Changing a nanobody against a MoaD/ThiS family protein, step by step

The target is a MoaD/ThiS family protein from Ignisphaera aggregans, and the sequence shown may be one domain of it.

Target: MKKKICVKLKVLPPFTPNLKTIESMLHLEDGPTLAKLLTKASNQGILEINKLIEGDELKDNIVILINGKTIFDLKQELNDGDRVVIMPLAPGG

Starting binder, a nanobody (both chains are numbered sequentially as shown): QVQLQESGGGLVQAGGSLRLSCAASGSISADWVVTWYRQAPGKQREWVATMASTGFRDYASSVEGRFTLSRDNAKNTVYLQMNSLKPEDTAVYYCNLFQHRTDYWGQGTQVTVSS

A model of the two together, with the target as the first chain:
């Protein structure tokens, strides 16, 4: 049985297509990583993944918080009920 | 080096208020994230609230509307105003400062809310 989880995602400008903050709940299947969350969110039009990632790494001007803790590793595993925030750190917000 | 000191905890009756402070000493970046966590005995640490230098503020649903983040840049201090306190808010509260890809932690301050 593959386990499913639910993650609450908040994405701030400029990473959303319409440059407005988007909040959504996403369901992920077994072995969910930050990378899988980002890919699914991009496929659903919640964020523009090419603004977040260069090659296999997050761009320098981005903060991703998982339950308030800054995470840089795209392979970071997610848990059911995790709260993920994607925002610019600065400058130019 | 950066050092954090939490203060403002104590004993308060339900419905009361406390103001926690997270004061940083040392060199503070223009770009930072301060996050409050809390941990009750026998429970996992839980996220409470986050403030970023950009003005971003976010709160756990259990505290939204009751807790408010603010800051005093001249004192390098972030405040957590806790209103309408409930017994379930009883915990040790920790602040975390993230800057220059490094996390700094304080020692924690005890908040006890009696019914």
């Amino acid at each position: 049985m593959k386990k499913k989880i639910c993650v609450k995602l908040k994405v701030l400008p400029p990473f959303t297509p319409n440059l407005k903050t988007i909040e959504s709940m996403l369901h992920l299947e077994d072995g969910p990583t930050l990378a899988k969350l980002l890919t699914k969110a991009s496929n659903q039009g919640i964020l523009e993944i090419n603004k977040l990632i260069e090659g296999d790494e997050l761009k320098d001007n981005i903060v991703i918080l998982i339950n308030g803790k800054t995470i840089f590793d795209l392979k970071q595993e997610l848990n059911d009920g995790d709260r993920v925030v994607i925002m610019p750190l600065a400058p130019g917000g | 080096q950066v050092q954090l000191q939490e203060s403002g905890g104590g004993l308060v009756q339900a419905g009361g208020s406390l103001r926690l402070s997270c004061a940083a000493s040392g060199s503070i970046s223009a770009d930072w994230v301060v996050t409050w966590y809390r941990q009750a005995p026998g429970k996992q640490r839980e996220w409470v609230a986050t403030m970023a230098s950009t003005g971003f503020r976010d709160y756990a649903s259990s505290v939204e509307g009751r807790f408010t983040l603010s800051r005093d840049n001249a004192k390098n201090t972030v405040y957590l105003q806790m209103n309408s306190l409930k017994p379930e808010d009883t915990a040790v509260y920790y602040c975390n400062l993230f800057q220059h890809r490094t996390d700094y932690w304080g020692q924690g301050t005890q908040v006890t809310v009696s019914s």

Every structure here is computed, and each effect is judged from how a model predicts the interface, not from any laboratory measurement.

Problem: The first step makes F98M + H100L in the binder's CDR3. In the starting design, the binder's Phe98 packs against the target's Thr70 and Phe72, while His100 has no lasting contact with the target. What happens when both become flexible, nonpolar side chains?

Solution: The pair is predicted to strengthen binding, and it becomes the running best. Met98 keeps Thr70 but gives up Phe72, and Leu100 still has no lasting contact. The contacts don't explain the gain, and the two edits can't be separated.

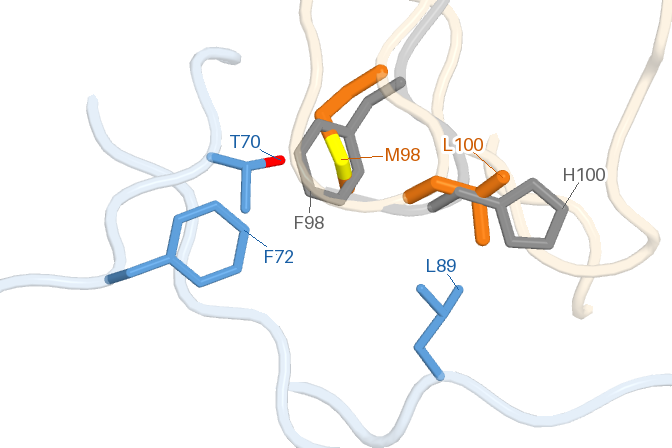
F98M and H100L near the target's Thr70, Phe72 and Leu89, with the old side chains in gray, the new ones in orange and the target's residues in blue. In every panel, a dashed line is a polar contact in that particular model; a bond that most other predictions lack is treated as absent in the text.

Problem: Next comes V33G + S53R + R101F, one edit in each CDR. The binder's Val33 (CDR1) lightly meets the target's Val63, Leu65, Thr70, Met87 and Leu89. Ser53 (CDR2) grazes Leu89, and Arg101 (CDR3) packs against Phe72. Can the interface absorb all three changes?

Solution: This step is predicted to destabilize the complex by a wide margin, so the running best stays. The model settles on no reliable placement for the new side chains. Glycine has no side chain to replace valine's nonpolar contacts, which may be part of the loss, but the other two edits could matter as much.

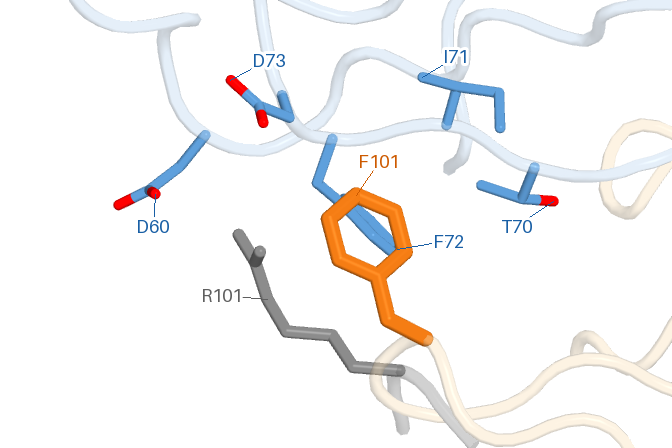
R101F, laid onto the earlier design's pose, near the target's Thr70 and Phe72.

Problem: From the same running best, the next step is D31S + T54I + R101L. The binder's Asp31 (CDR1) packs against the target's Leu89 and Pro91, Thr54 (CDR2) against Leu89, and Arg101 (CDR3) against Phe72. Does more nonpolar surface in CDR2 and CDR3 help?

Solution: The combination is predicted to weaken binding greatly, and it is dropped. Ser31 keeps only Leu89, while Ile54 spreads over Met87, Pro88, Ala90 and Pro91. Leu101 still packs against Phe72. The framework residue Tyr37 loses a hydrogen bond to the backbone of Lys69. These mixed changes don't account for so large a drop.

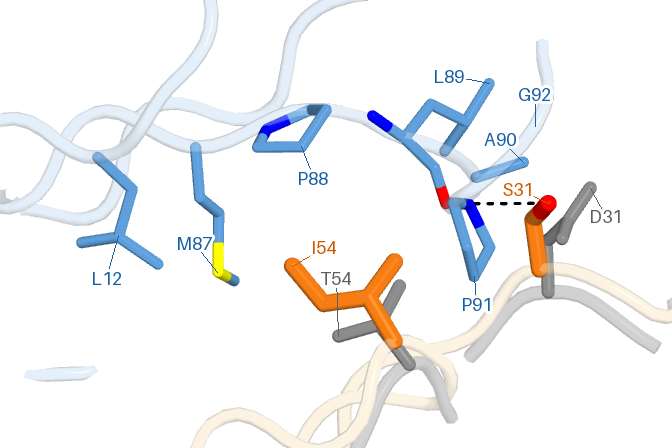
T54I and D31S near the target's Met87, Leu89, Ala90 and Pro91.

Problem: Now try V33I + S53L + T54S. Val33 in CDR1 has its light contacts with the target's Val63, Leu65, Thr70, Met87 and Leu89. In CDR2, Ser53 grazes Leu89 and Thr54 packs against it. What follows from enlarging two side chains and trimming a third?

Solution: Binding is predicted to diminish sharply, and the running best is unchanged. Ile33 packs against Val63, Leu53 finds no lasting contact, and Ser54 only skims Ala90 and Pro91. Tyr37 also loses a hydrogen bond to the backbone of Asn67. Serine is smaller than threonine, which may explain the thinner contact at 54, but no edit is isolated.

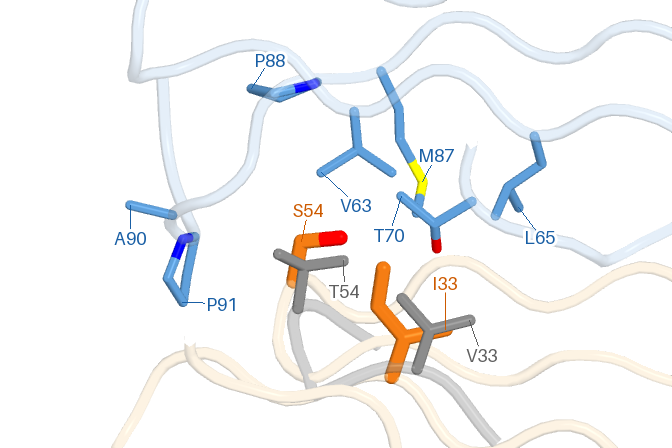
V33I and T54S near the target's Val63, Leu65, Ala90 and Pro91.

Problem: V33I returns in new company: V33I + T35S + M98Q. Val33 and Thr35 sit in CDR1 and Met98 in CDR3. Val33 makes only light contacts, Thr35 hydrogen-bonds to the backbone of the target's Gly68 and packs there, and Met98 packs against Thr70. Does a polar side chain at 98 suit this site?

Solution: The step is predicted to boost binding, and all three edits are carried forward. Gln98 now hydrogen-bonds to the backbone of Gly68 and Thr70 and to Thr70's side chain, and it packs against Lys69. Ile33 packs against Leu65, and Ser35 keeps its hydrogen bond. Phe56 gains Lys10, although Tyr37, Ala52 and Thr54 each lose a contact. A likely contributor is glutamine's polar side chain, which can form hydrogen bonds that methionine's cannot.

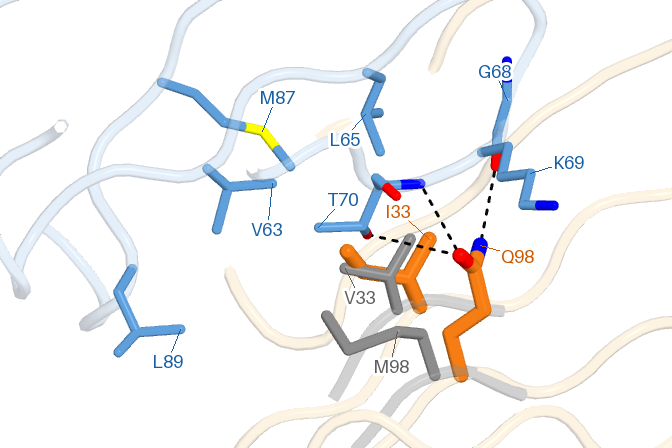
M98Q and V33I near the target's Leu65, Gly68, Lys69 and Thr70.

Problem: Consider Q98E + R101Y, both in CDR3. Gln98 has the hydrogen bonds to Gly68 and Thr70 just described and packs against Lys69, while Arg101 packs against the target's Phe72. What if 98 becomes negative and 101 aromatic?

Solution: The complex is predicted to be about as stable as before, so the edits are not kept. Glu98 holds its hydrogen bonds to Thr70, backbone and side chain, but loses Gly68 and Lys69. Tyr101 still packs against Phe72. Elsewhere, Ser61 gains a hydrogen bond to Lys8 and Trp105 packs against Lys69. These gains may offset the losses.

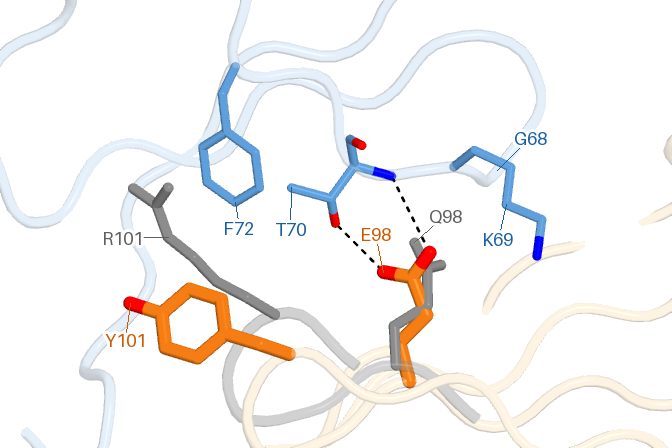
Q98E and R101Y near the target's Gly68, Lys69, Thr70 and Phe72.

Problem: The next step is T50V + F56Y + R101I. In CDR2, Thr50 lightly meets the target's Leu65 and Gly68, and Phe56 packs against Lys10, Leu12, Val85 and Met87. Arg101, in CDR3, packs against Phe72. Can the interface take these swaps, one of which only adds a hydroxyl to a ring?

Solution: The trio is predicted to weaken binding severely, and the running best stands. Yet Tyr56 keeps all four of its partners, Val50 packs against Leu65, Ile101 still meets Phe72, and Ala52 now packs against Met87. The contacts give no explanation for the drop.

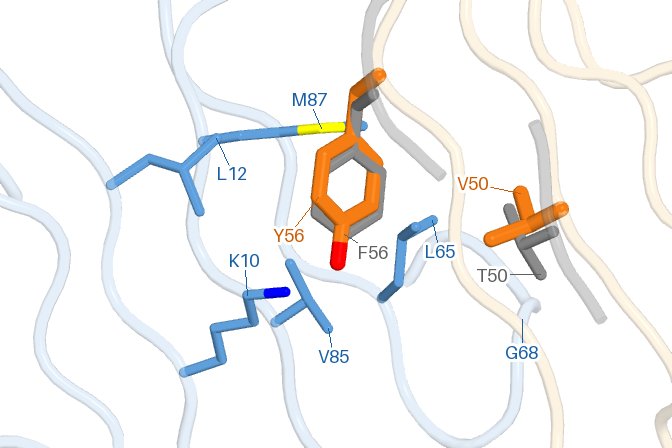
F56Y and T50V near the target's Lys10, Leu12, Leu65, Val85 and Met87.

Problem: Here the edits are I33V + A52D + F56P. Ile33 (CDR1) packs against the target's Leu65. In CDR2, Ala52 lightly touches Met87, and Phe56 covers Lys10, Leu12, Val85 and Met87. How does this nonpolar area respond to a smaller side chain, a charge and a proline?

Solution: The complex is predicted to be strongly destabilized, and nothing is carried forward. No new contacts can be read, because the model is unsure where the side chains go. A charged aspartate beside nonpolar Met87 is a plausible problem, though the step doesn't single it out.

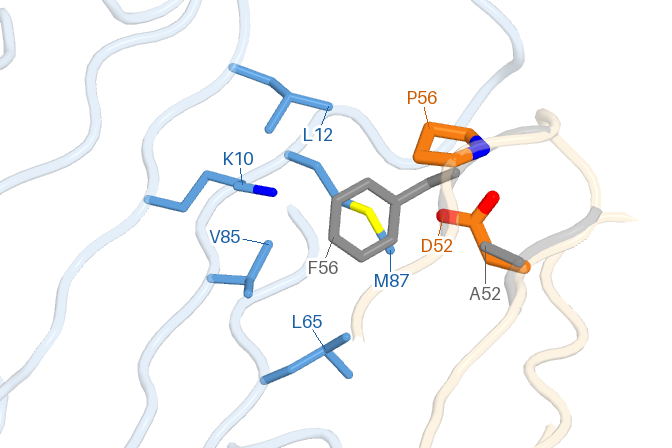
F56P and A52D, laid onto the earlier design's pose, near the target's Leu12, Val85 and Met87.

Problem: I33N + R101D puts a polar side chain in CDR1 and a negative one in CDR3. Before the change, Ile33 packs against the target's Leu65 and Arg101 against Phe72. Could a new hydrogen bond make up for lost nonpolar contact?

Solution: Apparently not here: the pair is predicted to diminish binding greatly, and it is discarded. Asn33 does hydrogen-bond to Thr70 but leaves Leu65, and Asp101 has no lasting contact. Ser61 gains a hydrogen bond to Lys8, while Gln98 packs against Thr70 and loses its bond to Gly68. Polar asparagine is probably a poorer match for Leu65 than isoleucine, but R101D may share the blame.

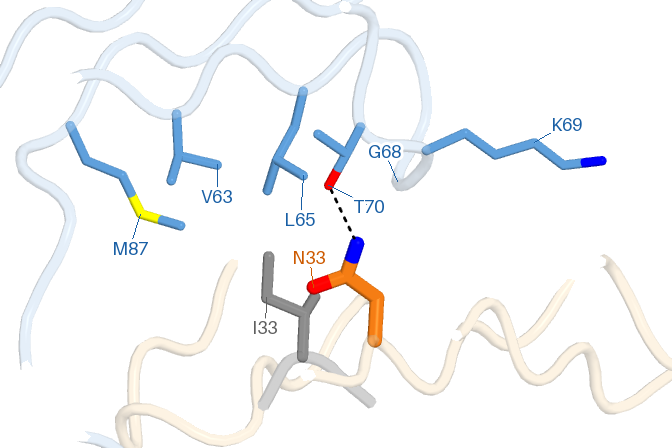
I33N near the target's Leu65, Gly68, Thr70 and Met87.

Problem: R101D appears again, now as Q98F + R101D, both in CDR3. Gln98 hydrogen-bonds to the target's Gly68 and Thr70 and packs against Lys69, and Arg101 packs against Phe72. Is an aromatic ring at 98 a fair exchange for the hydrogen bonds?

Solution: Binding is predicted to weaken, and the running best remains. Phe98 packs against Thr70 and Phe72, while Asp101 only skims Phe72. Phenylalanine's side chain can't replace glutamine's hydrogen bonds, which may explain part of the loss. The share due to R101D is unknown.

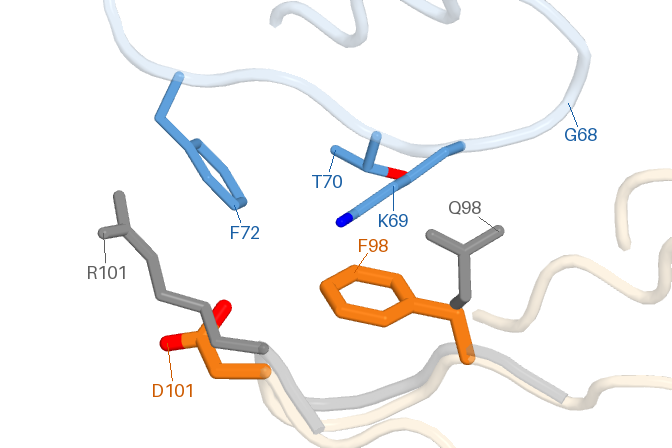
Q98F and R101D near the target's Gly68, Lys69, Thr70 and Phe72.

Problem: Three CDR2 edits come together: A52M + F56Y + D58V. Ala52 lightly touches the target's Met87, and Phe56 packs against Lys10, Leu12, Val85 and Met87. Asp58 forms salt bridges with Lys10 and Arg83. What if the loop gains bulk and loses a charge?

Solution: The step is predicted to destabilize the complex heavily, so it goes no further. The new side chains have no dependable modelled position. Uncharged valine can't form aspartate's salt bridges, a likely cost, but its size can't be separated from the effects of A52M and F56Y.

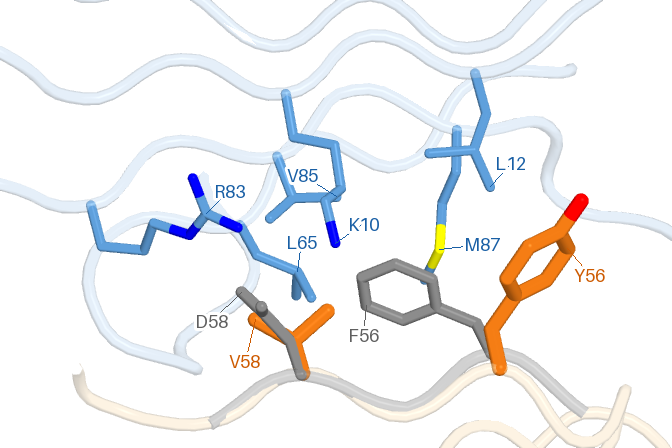
F56Y and D58V, laid onto the earlier design's pose, near the target's Lys10, Arg83, Val85 and Met87.

Problem: D31L + I33Q reverses the polarity at two CDR1 positions. Asp31 packs against the target's Leu89, and Ile33 against Leu65. Which arrangement does the site prefer?

Solution: The original one, by a large margin: the double edit is predicted to weaken binding greatly and is not adopted. The model offers no trustworthy contacts for either new residue. Glutamine is polar where isoleucine met a nonpolar leucine, so I33Q may well contribute, with D31L's part left open.

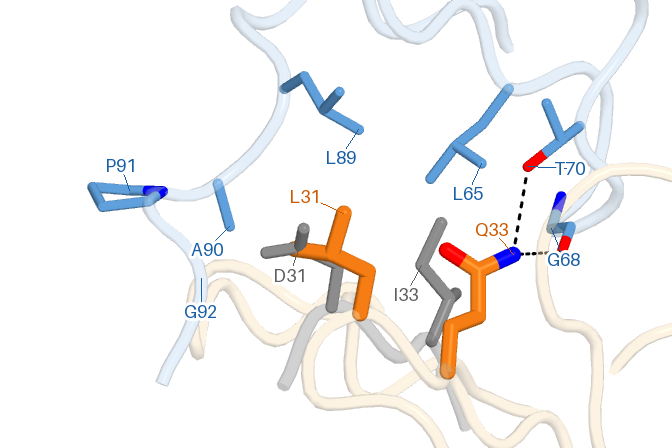
I33Q and D31L near the target's Leu65, Thr70, Leu89 and Ala90.

Problem: The edits in D31N + S35T + F56Y are all modest in size. In CDR1, Asp31 packs against the target's Leu89 and Ser35 hydrogen-bonds to the backbone of Gly68. In CDR2, Phe56 packs against Lys10, Leu12, Val85 and Met87. Do such close relatives behave like the originals?

Solution: Not quite; they are predicted to diminish binding, though less than the largest drops so far, and the running best is kept. Asn31 still meets Leu89, and Thr35 keeps its hydrogen bond. Tyr56 loses only Lys10, and Trp47, in the framework, loses its packing on Gly68. These small losses don't settle which edit matters.

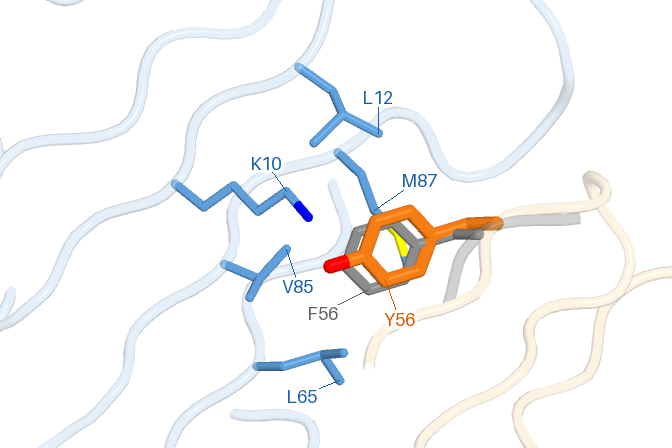
F56Y near the target's Lys10, Leu12, Val85 and Met87.

Problem: D31F + I33T + F56W touches two CDR1 positions and one in CDR2. Asp31 packs against the target's Leu89, Ile33 against Leu65, and Phe56 against Lys10, Leu12, Val85 and Met87. Will larger aromatics at 31 and 56 pay off alongside a smaller residue at 33?

Solution: The combination is predicted to destabilize the complex severely, and it is rejected. Its side chains can't be placed with confidence. Threonine is smaller and more polar than isoleucine, so it may serve Leu65 less well, but the two aromatic edits could matter too.

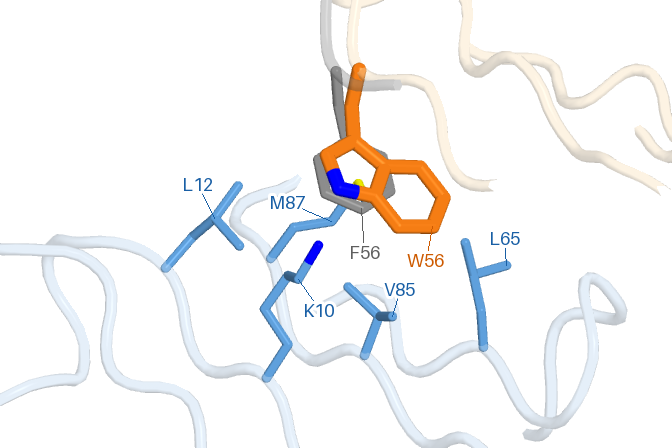
F56W near the target's Lys10, Leu12, Val85 and Met87.

Problem: S35I + A52L + F56M makes CDR1 and CDR2 more aliphatic. Ser35 hydrogen-bonds to the backbone of the target's Gly68, Ala52 lightly touches Met87, and Phe56 packs against Lys10, Leu12, Val85 and Met87. Is more greasy surface enough?

Solution: No; binding is predicted to fall steeply, and the running best holds. The modelled contacts are too uncertain to interpret. Isoleucine's side chain can't form serine's hydrogen bond to Gly68, one probable cost among three untested separately.

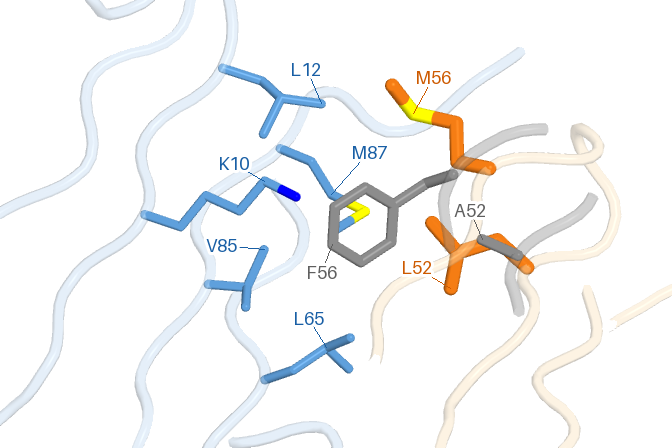
F56M and A52L near the target's Leu12, Leu65, Val85 and Met87.

Problem: Positions 31, 56 and 101 change again in D31I + F56L + R101P. The binder's Asp31 (CDR1) packs against the target's Leu89, and Phe56 (CDR2) against Lys10, Leu12, Val85 and Met87. Arg101 (CDR3) packs against Phe72. Can the interface do with less contact at these places?

Solution: The step is predicted to stabilize the complex, and its edits join the running best. Ile31 only grazes Leu89 and Ala90, Leu56 keeps just Val85 and Met87, and Pro101 has no lasting contact. Meanwhile Ile33, Ala52 and Thr54 all pack against Met87. Leucine is smaller than phenylalanine, which may let these neighbors share Met87, but the gain belongs to the three edits together.

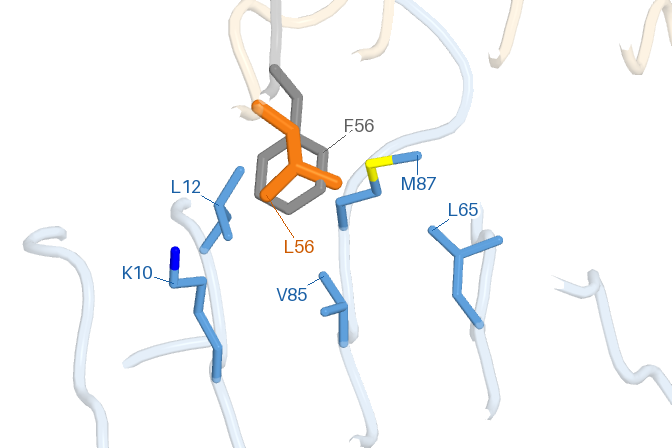
F56L near the target's Lys10, Leu12, Val85 and Met87.

Problem: T54M + Q98S lengthens a CDR2 side chain and shortens one in CDR3. Thr54 packs against the target's Met87. Gln98 hydrogen-bonds to the backbone of Gly68 and Thr70 and to Thr70's side chain. Does added contact at 54 balance the change at 98?

Solution: The pair is predicted to weaken binding and is left behind. Met54 holds Met87 and adds Leu89, but Ser98 just brushes Thr70, without the hydrogen bonds. Serine is shorter than glutamine, which may be why they are lost.

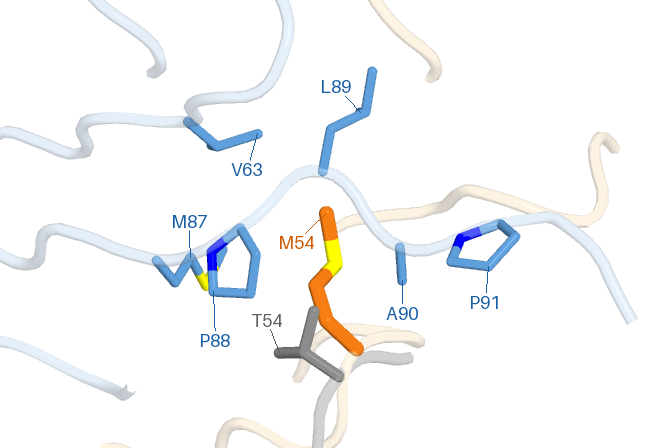
T54M near the target's Met87, Leu89, Ala90 and Pro91.

Problem: L56F + R57L, in CDR2, brings phenylalanine back at 56. Leu56 packs against the target's Val85 and Met87, while Arg57 hydrogen-bonds to Lys10 through its own backbone. Does the larger ring now add anything?

Solution: Binding is predicted to stay about the same, so the running best is retained. Phe56 regains Lys10 and Leu12, and Leu57 only lightly touches Lys10. Ser35 packs against Gly68 and Leu100 against Phe72, but Ile33, Ala52 and Thr54 lose Met87. Contacts won and lost may roughly cancel.

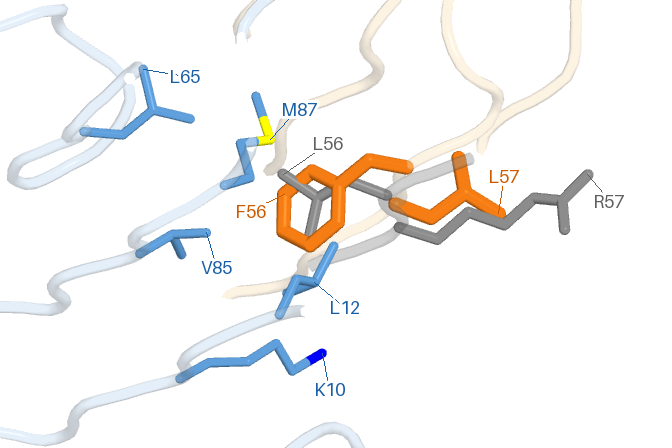
L56F and R57L near the target's Lys10, Leu12, Val85 and Met87.

The overall best is therefore the design that gained D31I + F56L + R101P, which is predicted to bind far more strongly than the starting design.

Final binder: QVQLQESGGGLVQAGGSLRLSCAASGSISAIWIVSWYRQAPGKQREWVATMASTGLRDYASSVEGRFTLSRDNAKNTVYLQMNSLKPEDTAVYYCNLQQLPTDYWGQGTQVTVSS

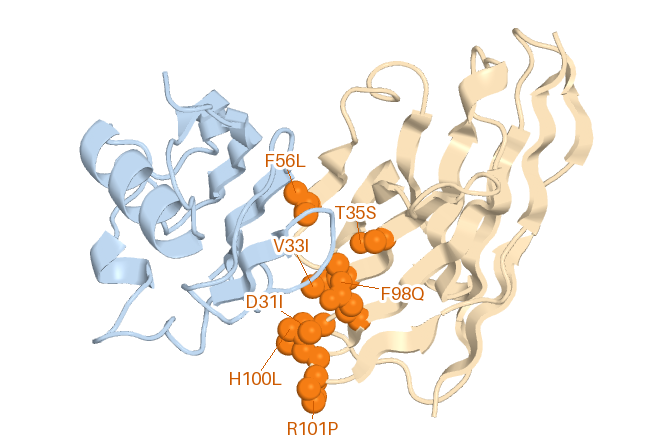
The whole final complex, with the target in pale blue, the binder in pale orange and the side chains that differ from the start as orange spheres.

What does this target want from a binder? The predictions favor a compact nonpolar group facing the target's Leu65, Val85 and Met87. Isoleucine serves at 33; glycine, valine, asparagine, glutamine and threonine all appear there in steps with large losses, though never alone. At 52 and 54, alanine and threonine outlast every replacement tried. At 56, leucine is in the best design and phenylalanine does about as well in a paired edit, while steps with tyrosine, tryptophan, methionine or proline all lose ground.

Beside this patch, the target's Gly68 and Thr70 call for hydrogen bonds. A small hydroxyl side chain at 35 and glutamine at 98 supply them in the best design. Glutamate at 98 looks tolerable, while phenylalanine and serine accompany losses. Near the target's Lys10 and Arg83, a negative aspartate at 58 is the sensible choice, though its one replacement came with other edits.

Contact with Phe72 through 101 seems dispensable, since proline there makes none in the best design. Position 31 gives no clear rule. The predictions advise against putting polar or charged groups against the nonpolar patch, giving up the hydrogen bonds at 35 and 98, or assuming that more contact means stronger binding.